# Fitting a nanobody to the strand edge of a response regulator

An exposed strand flanked by helices poses a mixed chemical problem: a binder must satisfy backbone polar groups, cover hydrophobic side chains and accommodate nearby charges, all within a small area. Here that site belonged to a response regulator from Nitrososphaeria, and the binder was a nanobody. All structures were modelled, so every effect on binding is a prediction rather than a measurement.

Target sequence: MNTIMKVLIVDDNQDITGLLSKFLKAKGFENVVTNDPRDGLERIKEENYDVVLLDISMPEMSGIDIIQTLEREKILKDQKIVIFSATAFTTSQINDLLKKEGIQGCLKKPIQLNELLTAITS

Starting nanobody: QLQLVESGGGLVQAGGSLRLSCTASGRTSVMGWFRQGPGKEREFVALIIWESGTTYYADSVKGRFTISRDNAKNTLYLQMNSLKSEDTAVYYCAAPLRFTTDVDLFNYWGKGTRVTVSS

Modelled complex:
């Protein structure tokens, strides 16, 4: 029995989401891309994804804001979120996120595709 | 809580070999070795992604050190060959709470095992 994993990609950078979407499709994953963090939050709340890839350094509404919103609404623990981090965030900030139930891992940009596969399938 | 216990440290002559072991109390997605020499900051040595076996090494140890794991024993190894006096350090086994290869995010640390390379 073969079940196709569905992945949501939330990152405002269209080059990154385009690359990741093509890569994941080639690996047999169904995926949805959004470059708008507000749309990303709504999709997480209204739909079921096996994994959410979430950039935390998006402008206007950061991935941290999304995570905090999901936590307040008590749905974060039911998620499998892998965050994309950049150098703008301190080790302490990232570690605090990683302690939350629902946050499964962290990939530092630039994203290594083999590490992405490991994070998704873990 | 994940617990990491290193062993295998000791005194070895330059040019010699030593194998370090680290036993983990539970499963982890990534494990690595770090070291801290006298008067120096702790530095990355090597890591392995547990499931895939993918390895990364510090430039200073490439070709001389080999990281490996034994799934059945939940044990990480560091084979150190062609040892130099500069390799003298306390060696630490470490792992992150969640999957990452960013070594700055490693949270679990063993107490370390001392390696002394004599000339």
């Amino acid at each position: 029995m073969n079940t196709i994993m569905k992945v949501l990609i939330v990152d405002d950078n269209q080059d990154i989401t385009g690359l990741l979407s093509k890569f994941l499709k080639a690996k047999g994953f169904e995926n949805v891309v959004t470059n708008d963090p507000r749309d990303g939050l709504e999709r997480i709340k209204e739909e079921n994804y096996d994994v959410v890839l979430l950039d935390i350094s998006m402008p206007e509404m950061s991935g941290i804001d999304i995570i905090q919103t999901l936590e307040r609404e008590k749905i974060l623990k039911d998620q499998k979120i892998v965050i994309f981090s950049a150098t703008a965030f301190t080790t302490s900030q990232i570690n605090d996120l990683l302690k939350k139930e629902g946050i499964q891992g962290c990939l530092k940009k630039p994203i290594q595709l083999n590490e992405l596969l490991t994070a998704i399938t873990s | 809580q994940l617990q990491l216990v290193e062993s295998g440290g000791g005194l070895v002559q330059a040019g010699g070999s030593l194998r370090l072991s680290c036993t983990a109390s539970g499963r982890t997605s990534v494990m690595g070795w770090f070291r801290q020499g006298p008067g120096k900051e702790r530095e990355f040595v090597a890591l392995i992604i547990w499931e895939s076996g993918t390895t990364y090494y510090a430039d200073s140890v490439k070709g001389r050190f080999t990281i490996s794991r034994d799934n059945a024993k939940n044990t990480l190894y560091l084979q150190m060959n062609s040892l130099k006096s500069e390799d003298t350090a306390v060696y630490y086994c470490a792992a992150p709470l969640r999957f990452t290869t960013d070594v700055d995010l490693f949270n679990y640390w063993g107490k370390g095992t001392r390696v002394t390379v004599s000339s």

Numbering runs sequentially along each chain, without an antibody scheme.

## 1. D102→Y

Binder D102 only grazed target K108. Against the running best, at this point the starting nanobody, D102→Y was predicted to bind more weakly. The tyrosine hydrogen-bonded to the backbone of target S85 and lay against target C106 and K108, but binder T100 and L105 lost their packing on that cysteine. The ring may have crowded its neighbours.

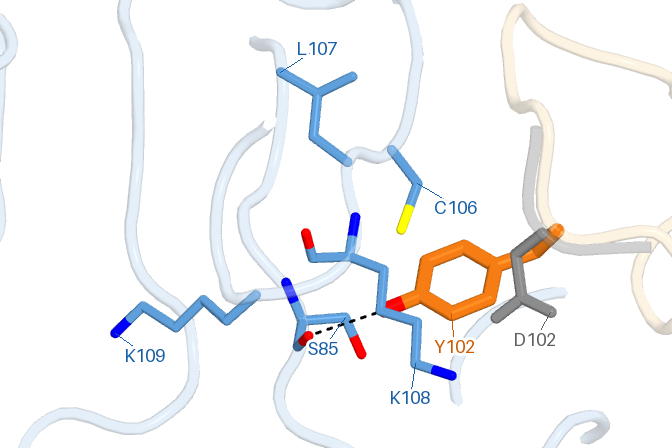
D102→Y near target S85, C106 and K108, with the old side chain gray, the new one orange and target residues blue. Here and below, any dashes link polar atoms that lie close in one sampled model; some don't hold up in repeat predictions, and the text doesn't count them.

## 2. Y56→W

Binder Y56 rested against target E115, on a helix, and hydrogen-bonded to it. With Y56→W swapped in, the nanobody ended up a far weaker binder in the prediction. No reliable binding arrangement emerged, so contacts could not explain the loss, though the rigid indole may have been too bulky.

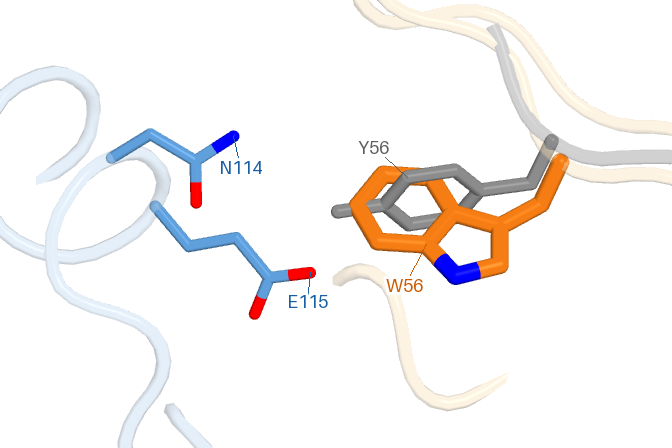
Y56→W beside target N114 and E115.

## 3. F99→H and L105→I

Binder F99 paired backbone to backbone with target strand residue C106, its ring lying among target L107, E115, T118 and A119. Binder L105 covered target T91, I94 and C106. Together, F99→H and L105→I underperformed the running best by a wide computed margin.

The nanobody could not be placed with confidence. A small polar ring might have suited the hydrophobic patch poorly, or isoleucine's branching might have spoiled the fit; their effects could not be separated.

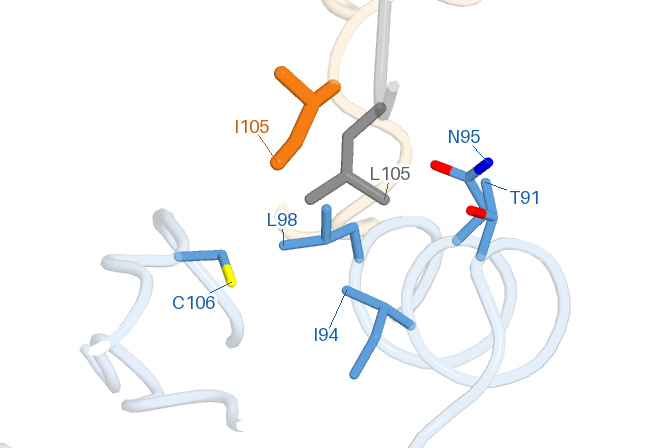
L105→I laid onto the earlier design's pose, near target T91, I94 and C106.

## 4. F99→Y and T101→S

Binder F99 and T101 both leaned on target E115, and the threonine also hydrogen-bonded to it. The variant with F99→Y and T101→S was expected to bind far less avidly than the running best. Its position on the target was uncertain. Burying a tyrosine hydroxyl and removing the threonine methyl were both plausible costs.

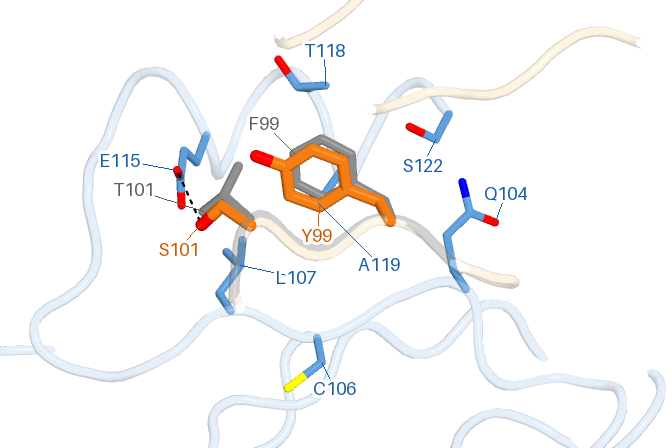
F99→Y and T101→S among target L107, E115, T118 and A119.

## 5. R98→K

Binder R98 hydrogen-bonded to the backbone of target L98 and I103 and lay along target L98 and Q104. With R98→K installed, the nanobody was predicted to be a superior binder, and it became the running best.

Lysine kept those contacts and added a bond to the backbone of target K100, in the loop between helix and strand. Its compact ammonium group probably fitted this cluster of carbonyls better than arginine's flat guanidinium.

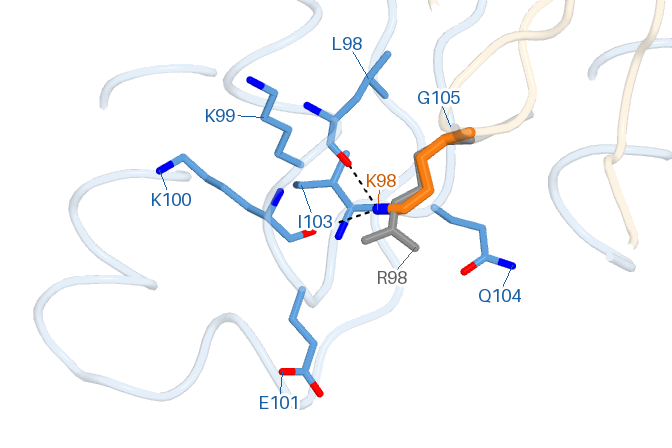
R98→K beside target L98, K100, I103 and Q104.

## 6. K98→T

Binder K98 now engaged the backbone of target L98, K100 and I103. Compared with the running best, K98→T gave far weaker predicted binding. The model settled on no dependable pose, but threonine, being short and uncharged, presumably could not serve those carbonyls.

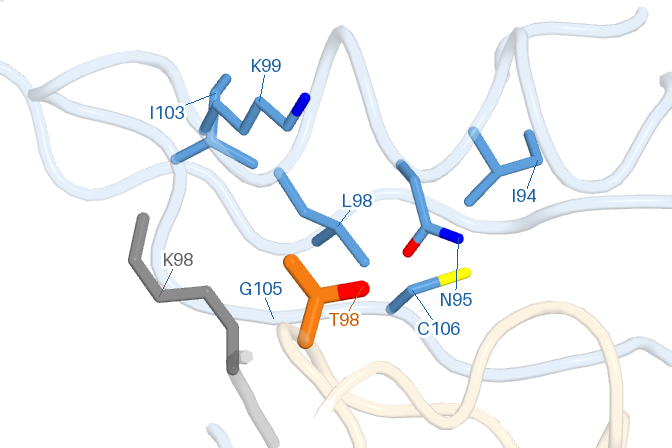
K98→T laid onto the earlier design's pose, near target L98, K99 and I103.

## 7. L105→F

Binder L105 sat between the target's helical T91 and I94 and its strand residue C106. Swapping in L105→F left a weaker predicted binder. Phenylalanine retained those partners and also reached target L98, so lost contacts were not the explanation. A flat ring may have matched the surface less well than leucine.

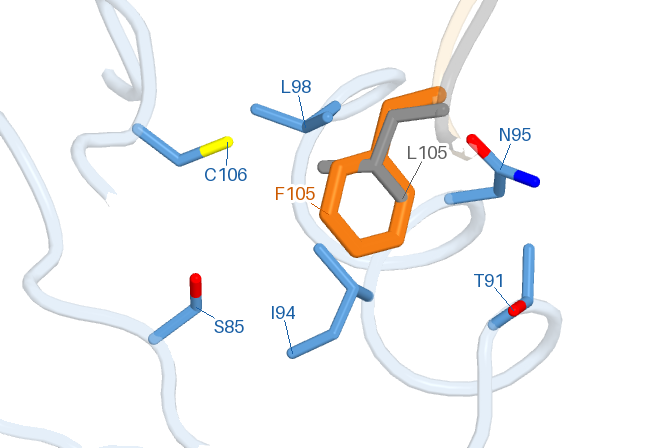
L105→F against target T91, I94, L98 and C106.

## 8. L105→T and N107→P

Binder L105 touched target T91, I94 and C106, while binder N107 hydrogen-bonded to target N95. The pair L105→T and N107→P fell far short of the running best in predicted binding.

Threonine lost target C106 but gained a backbone bond to target N95, which proline only brushed. Binder L97 gained packing on target N95 and L98, and the backbone of binder D104 bonded to target T91. These gains apparently could not offset the smaller hydrophobic side chain, proline's constraint on the loop, or both.

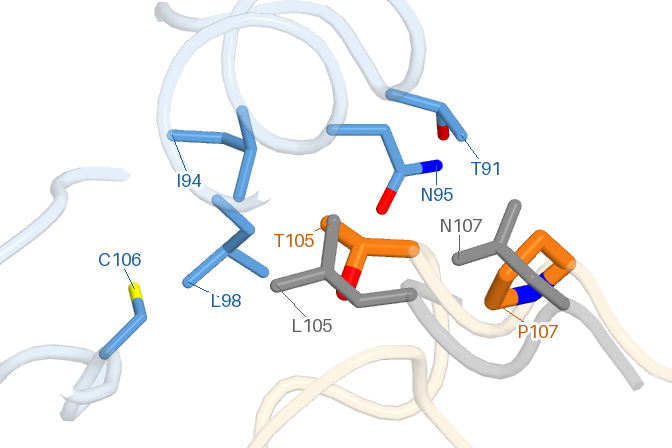
L105→T and N107→P near target T91, I94, N95 and C106.

## 9. D102→Y in the K98 background

Binder D102, which skimmed target K108, was replaced again, now with binder K98 present. The D102→Y variant was expected to bind less avidly than the running best.

The ring again met target C106 and K108. Binder I49 gained contact with target E115, while binder N107 lost its bond to target N95. Both tyrosine designs shifted contacts elsewhere, suggesting that the ring fitted only by disturbing the interface.

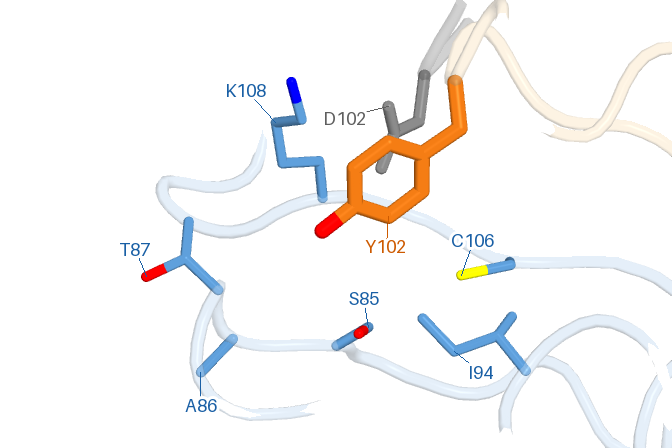
D102→Y near target S85, I94, C106 and K108.

## 10. T100→V

Binder T100 touched target C106 and hydrogen-bonded to its backbone. With T100→V installed, the design was modelled as an inferior binder. Valine preserved the packing but lost the bond. Since the two side chains have nearly the same shape, the missing hydroxyl was the likely cause.

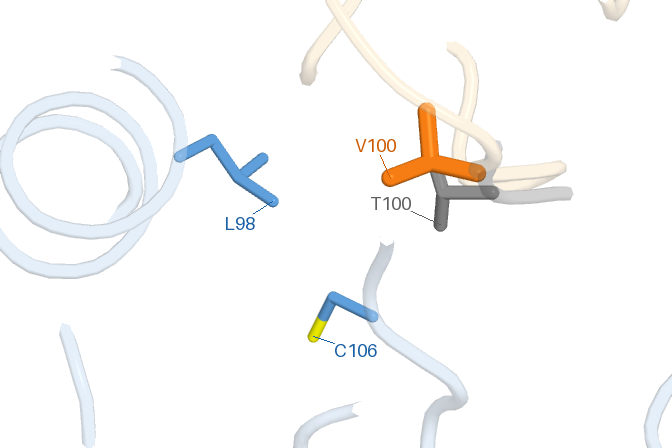
T100→V beside target L98 and C106.

## 11. K98→Q

Binder K98 donated hydrogen bonds to the backbone of target L98, K100 and I103. Set against the running best, K98→Q was predicted to bind far more weakly. Glutamine still lay along target L98 and Q104 but made none of those bonds. Packing alone seemed insufficient without lysine's reach and charged tip.

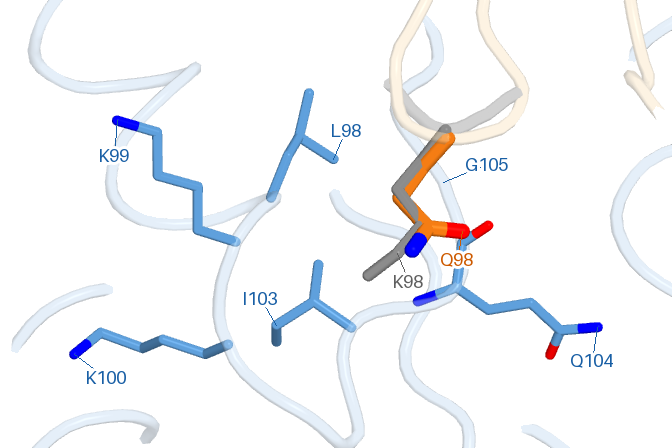
K98→Q beside target L98, K100, I103 and Q104.

## 12. Y56→R

Binder Y56 hydrogen-bonded to target E115. With Y56→R swapped in, predicted binding ended up much like that of the running best, and tyrosine stayed. Arginine made only glancing contact with target Q112 and E115. The tyrosine bond therefore looked dispensable, perhaps because loose attraction between opposite charges compensated for it.

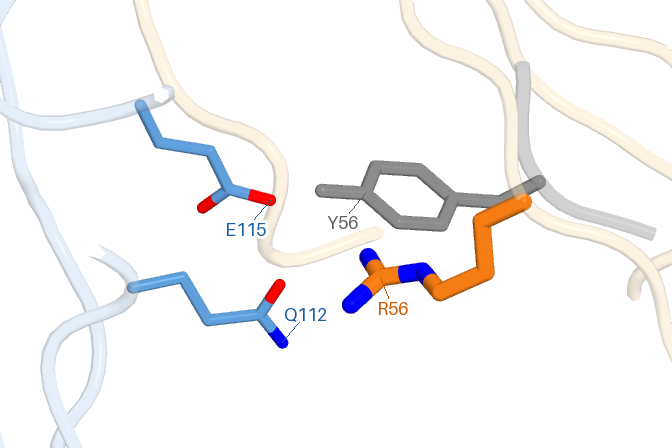
Y56→R near target Q112 and E115.

## 13. S52→H and F99→W

Binder S52 had no consistent partner, while binder F99 paired with the backbone of target C106 and covered target L107, E115, T118 and A119. Together, S52→H and F99→W outperformed the running best in predicted binding, and both were carried forward.

Histidine settled against target T118, T121 and S122, hydrogen-bonding to the latter two. Tryptophan kept the phenylalanine's contacts, extended the backbone pairing to target Q104 and bonded to target S122. Both rings offer packing surface and a polar nitrogen, which plausibly suited this hydroxyl-rich helix end, but neither could be credited alone.

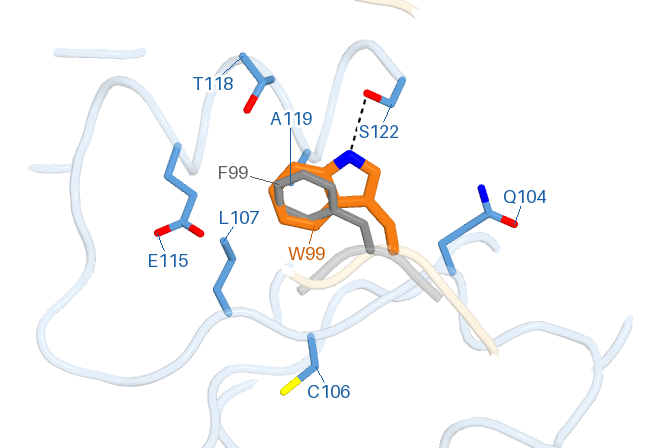
F99→W among target Q104, C106, L107, T118 and S122.

## 14. W99→L

Binder W99 bridged the target's strand and helix, from Q104, C106 and L107 across to E115, T118, A119 and neighbouring S122. The W99→L variant was expected to bind far less avidly than the running best.

Leucine kept only the backbone pairing with target C106 and contact with target A119; binder N107 also lost its bond to target N95. Leucine was probably too small to span this space.

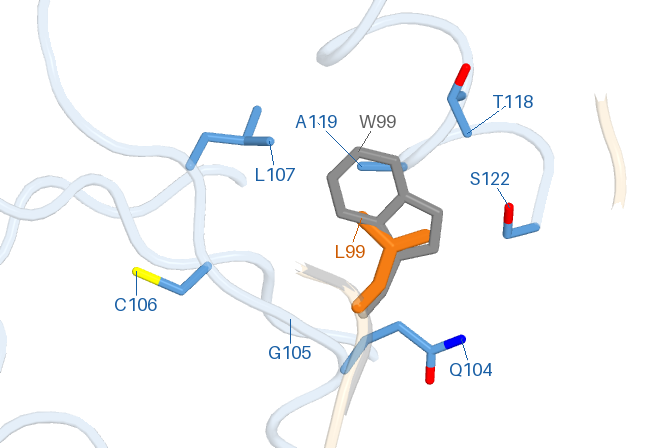
W99→L among target C106, L107, A119 and S122.

## 15. K98→R and T100→S

Binder K98 bonded to the backbone of target L98, K100 and I103, and binder T100 to that of target C106. With K98→R and T100→S installed, the nanobody was predicted to be an inferior binder.

Arginine gave up target K100, serine scarcely reached target C106, and binder N107 lost its bond to target N95. The result agreed with the earlier preference for lysine, leaving serine's share uncertain. Threonine's methyl may have helped aim its hydroxyl.

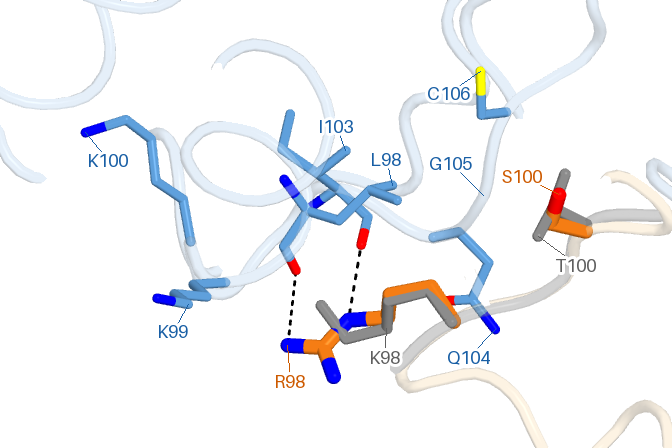
K98→R and T100→S near target L98, K100, I103 and C106.

## 16. L105→Y

In the running best, binder L105 rested on target T91 and I94. By comparison, L105→Y gave weaker computed binding. Tyrosine additionally touched target L98 and C106, and binder D102 gained a salt bridge with target K108. The contacts did not explain the decline, but, as with phenylalanine, an aromatic ring may have been the less suitable shape.

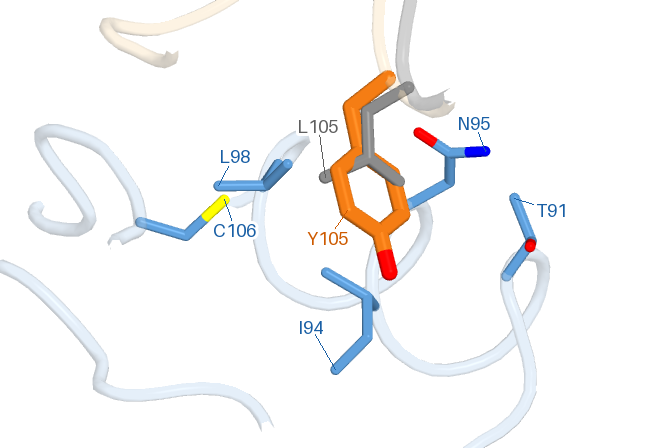
L105→Y against target T91, I94, L98 and C106.

## 17. T101→S

Binder T101 both pressed against target E115 and hydrogen-bonded to it. Swapping in T101→S alone produced a far weaker predicted binder. Serine kept the bond but lost the packing, suggesting that the methyl supplied important contact or steadied the loop. This replacement might also have accounted for design 4, leaving tyrosine at binder position 99 unresolved.

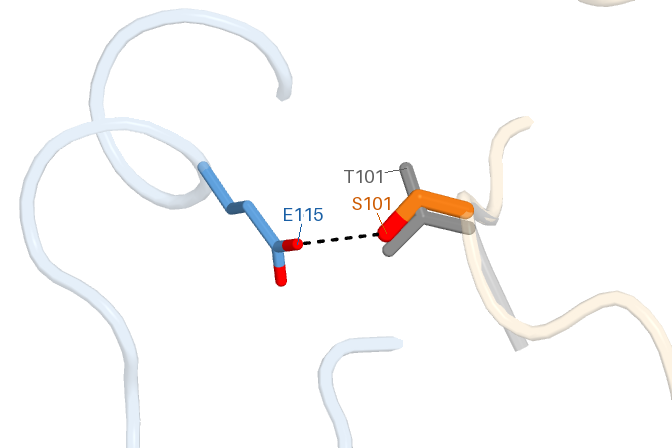
T101→S beside target E115.

## 18. N107→A

Binder N107 hydrogen-bonded to target N95, on a helix. N107→A outperformed the running best in predicted binding and was kept. Alanine made no persistent contact with the target, so the interface offered no direct explanation. The asparagine bond may have repaid little of the cost of desolvating and ordering its side chain.

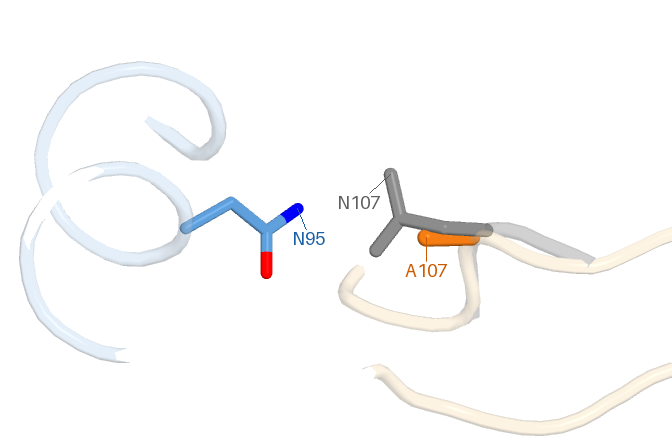
N107→A near target N95.

## The resulting nanobody

The overall best was design 18, carrying S52→H, R98→K, F99→W and N107→A. It was predicted to bind far better than the starting nanobody, with a confidently modelled interface.

Final sequence: QLQLVESGGGLVQAGGSLRLSCTASGRTSVMGWFRQGPGKEREFVALIIWEHGTTYYADSVKGRFTISRDNAKNTLYLQMNSLKSEDTAVYYCAAPLKWTTDVDLFAYWGKGTRVTVSS

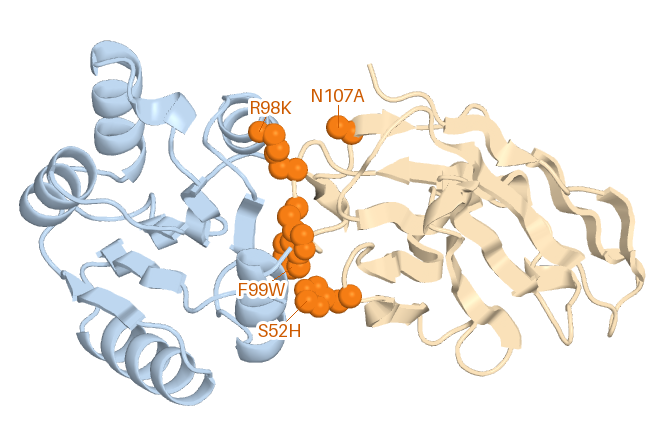
The final complex, with the target pale blue, the binder pale orange and side chains that differ from the start as orange spheres.

## What this target wants from a binder

The predictions favoured an interface carried by binder positions 98 to 101. They preferred lysine at 98 for the target loop's carbonyls, and a large aromatic at 99 to span strand and helix while its backbone paired with the strand. Tryptophan there did best, introduced together with histidine at binder 52. Threonine was favoured at both 100 and 101, apparently for its hydroxyl against target C106 and its methyl against target E115, respectively.

Around that core, the models favoured leucine at binder 105 and alanine at 107, and accepted tyrosine or arginine at 56. They argued against neutral replacements at binder 98, leucine at 99, tryptophan at 56, tyrosine at 102 and aromatics at 105. At those last two positions, larger side chains touched more of the target yet lowered predicted binding, so fit appeared to matter more than added contact.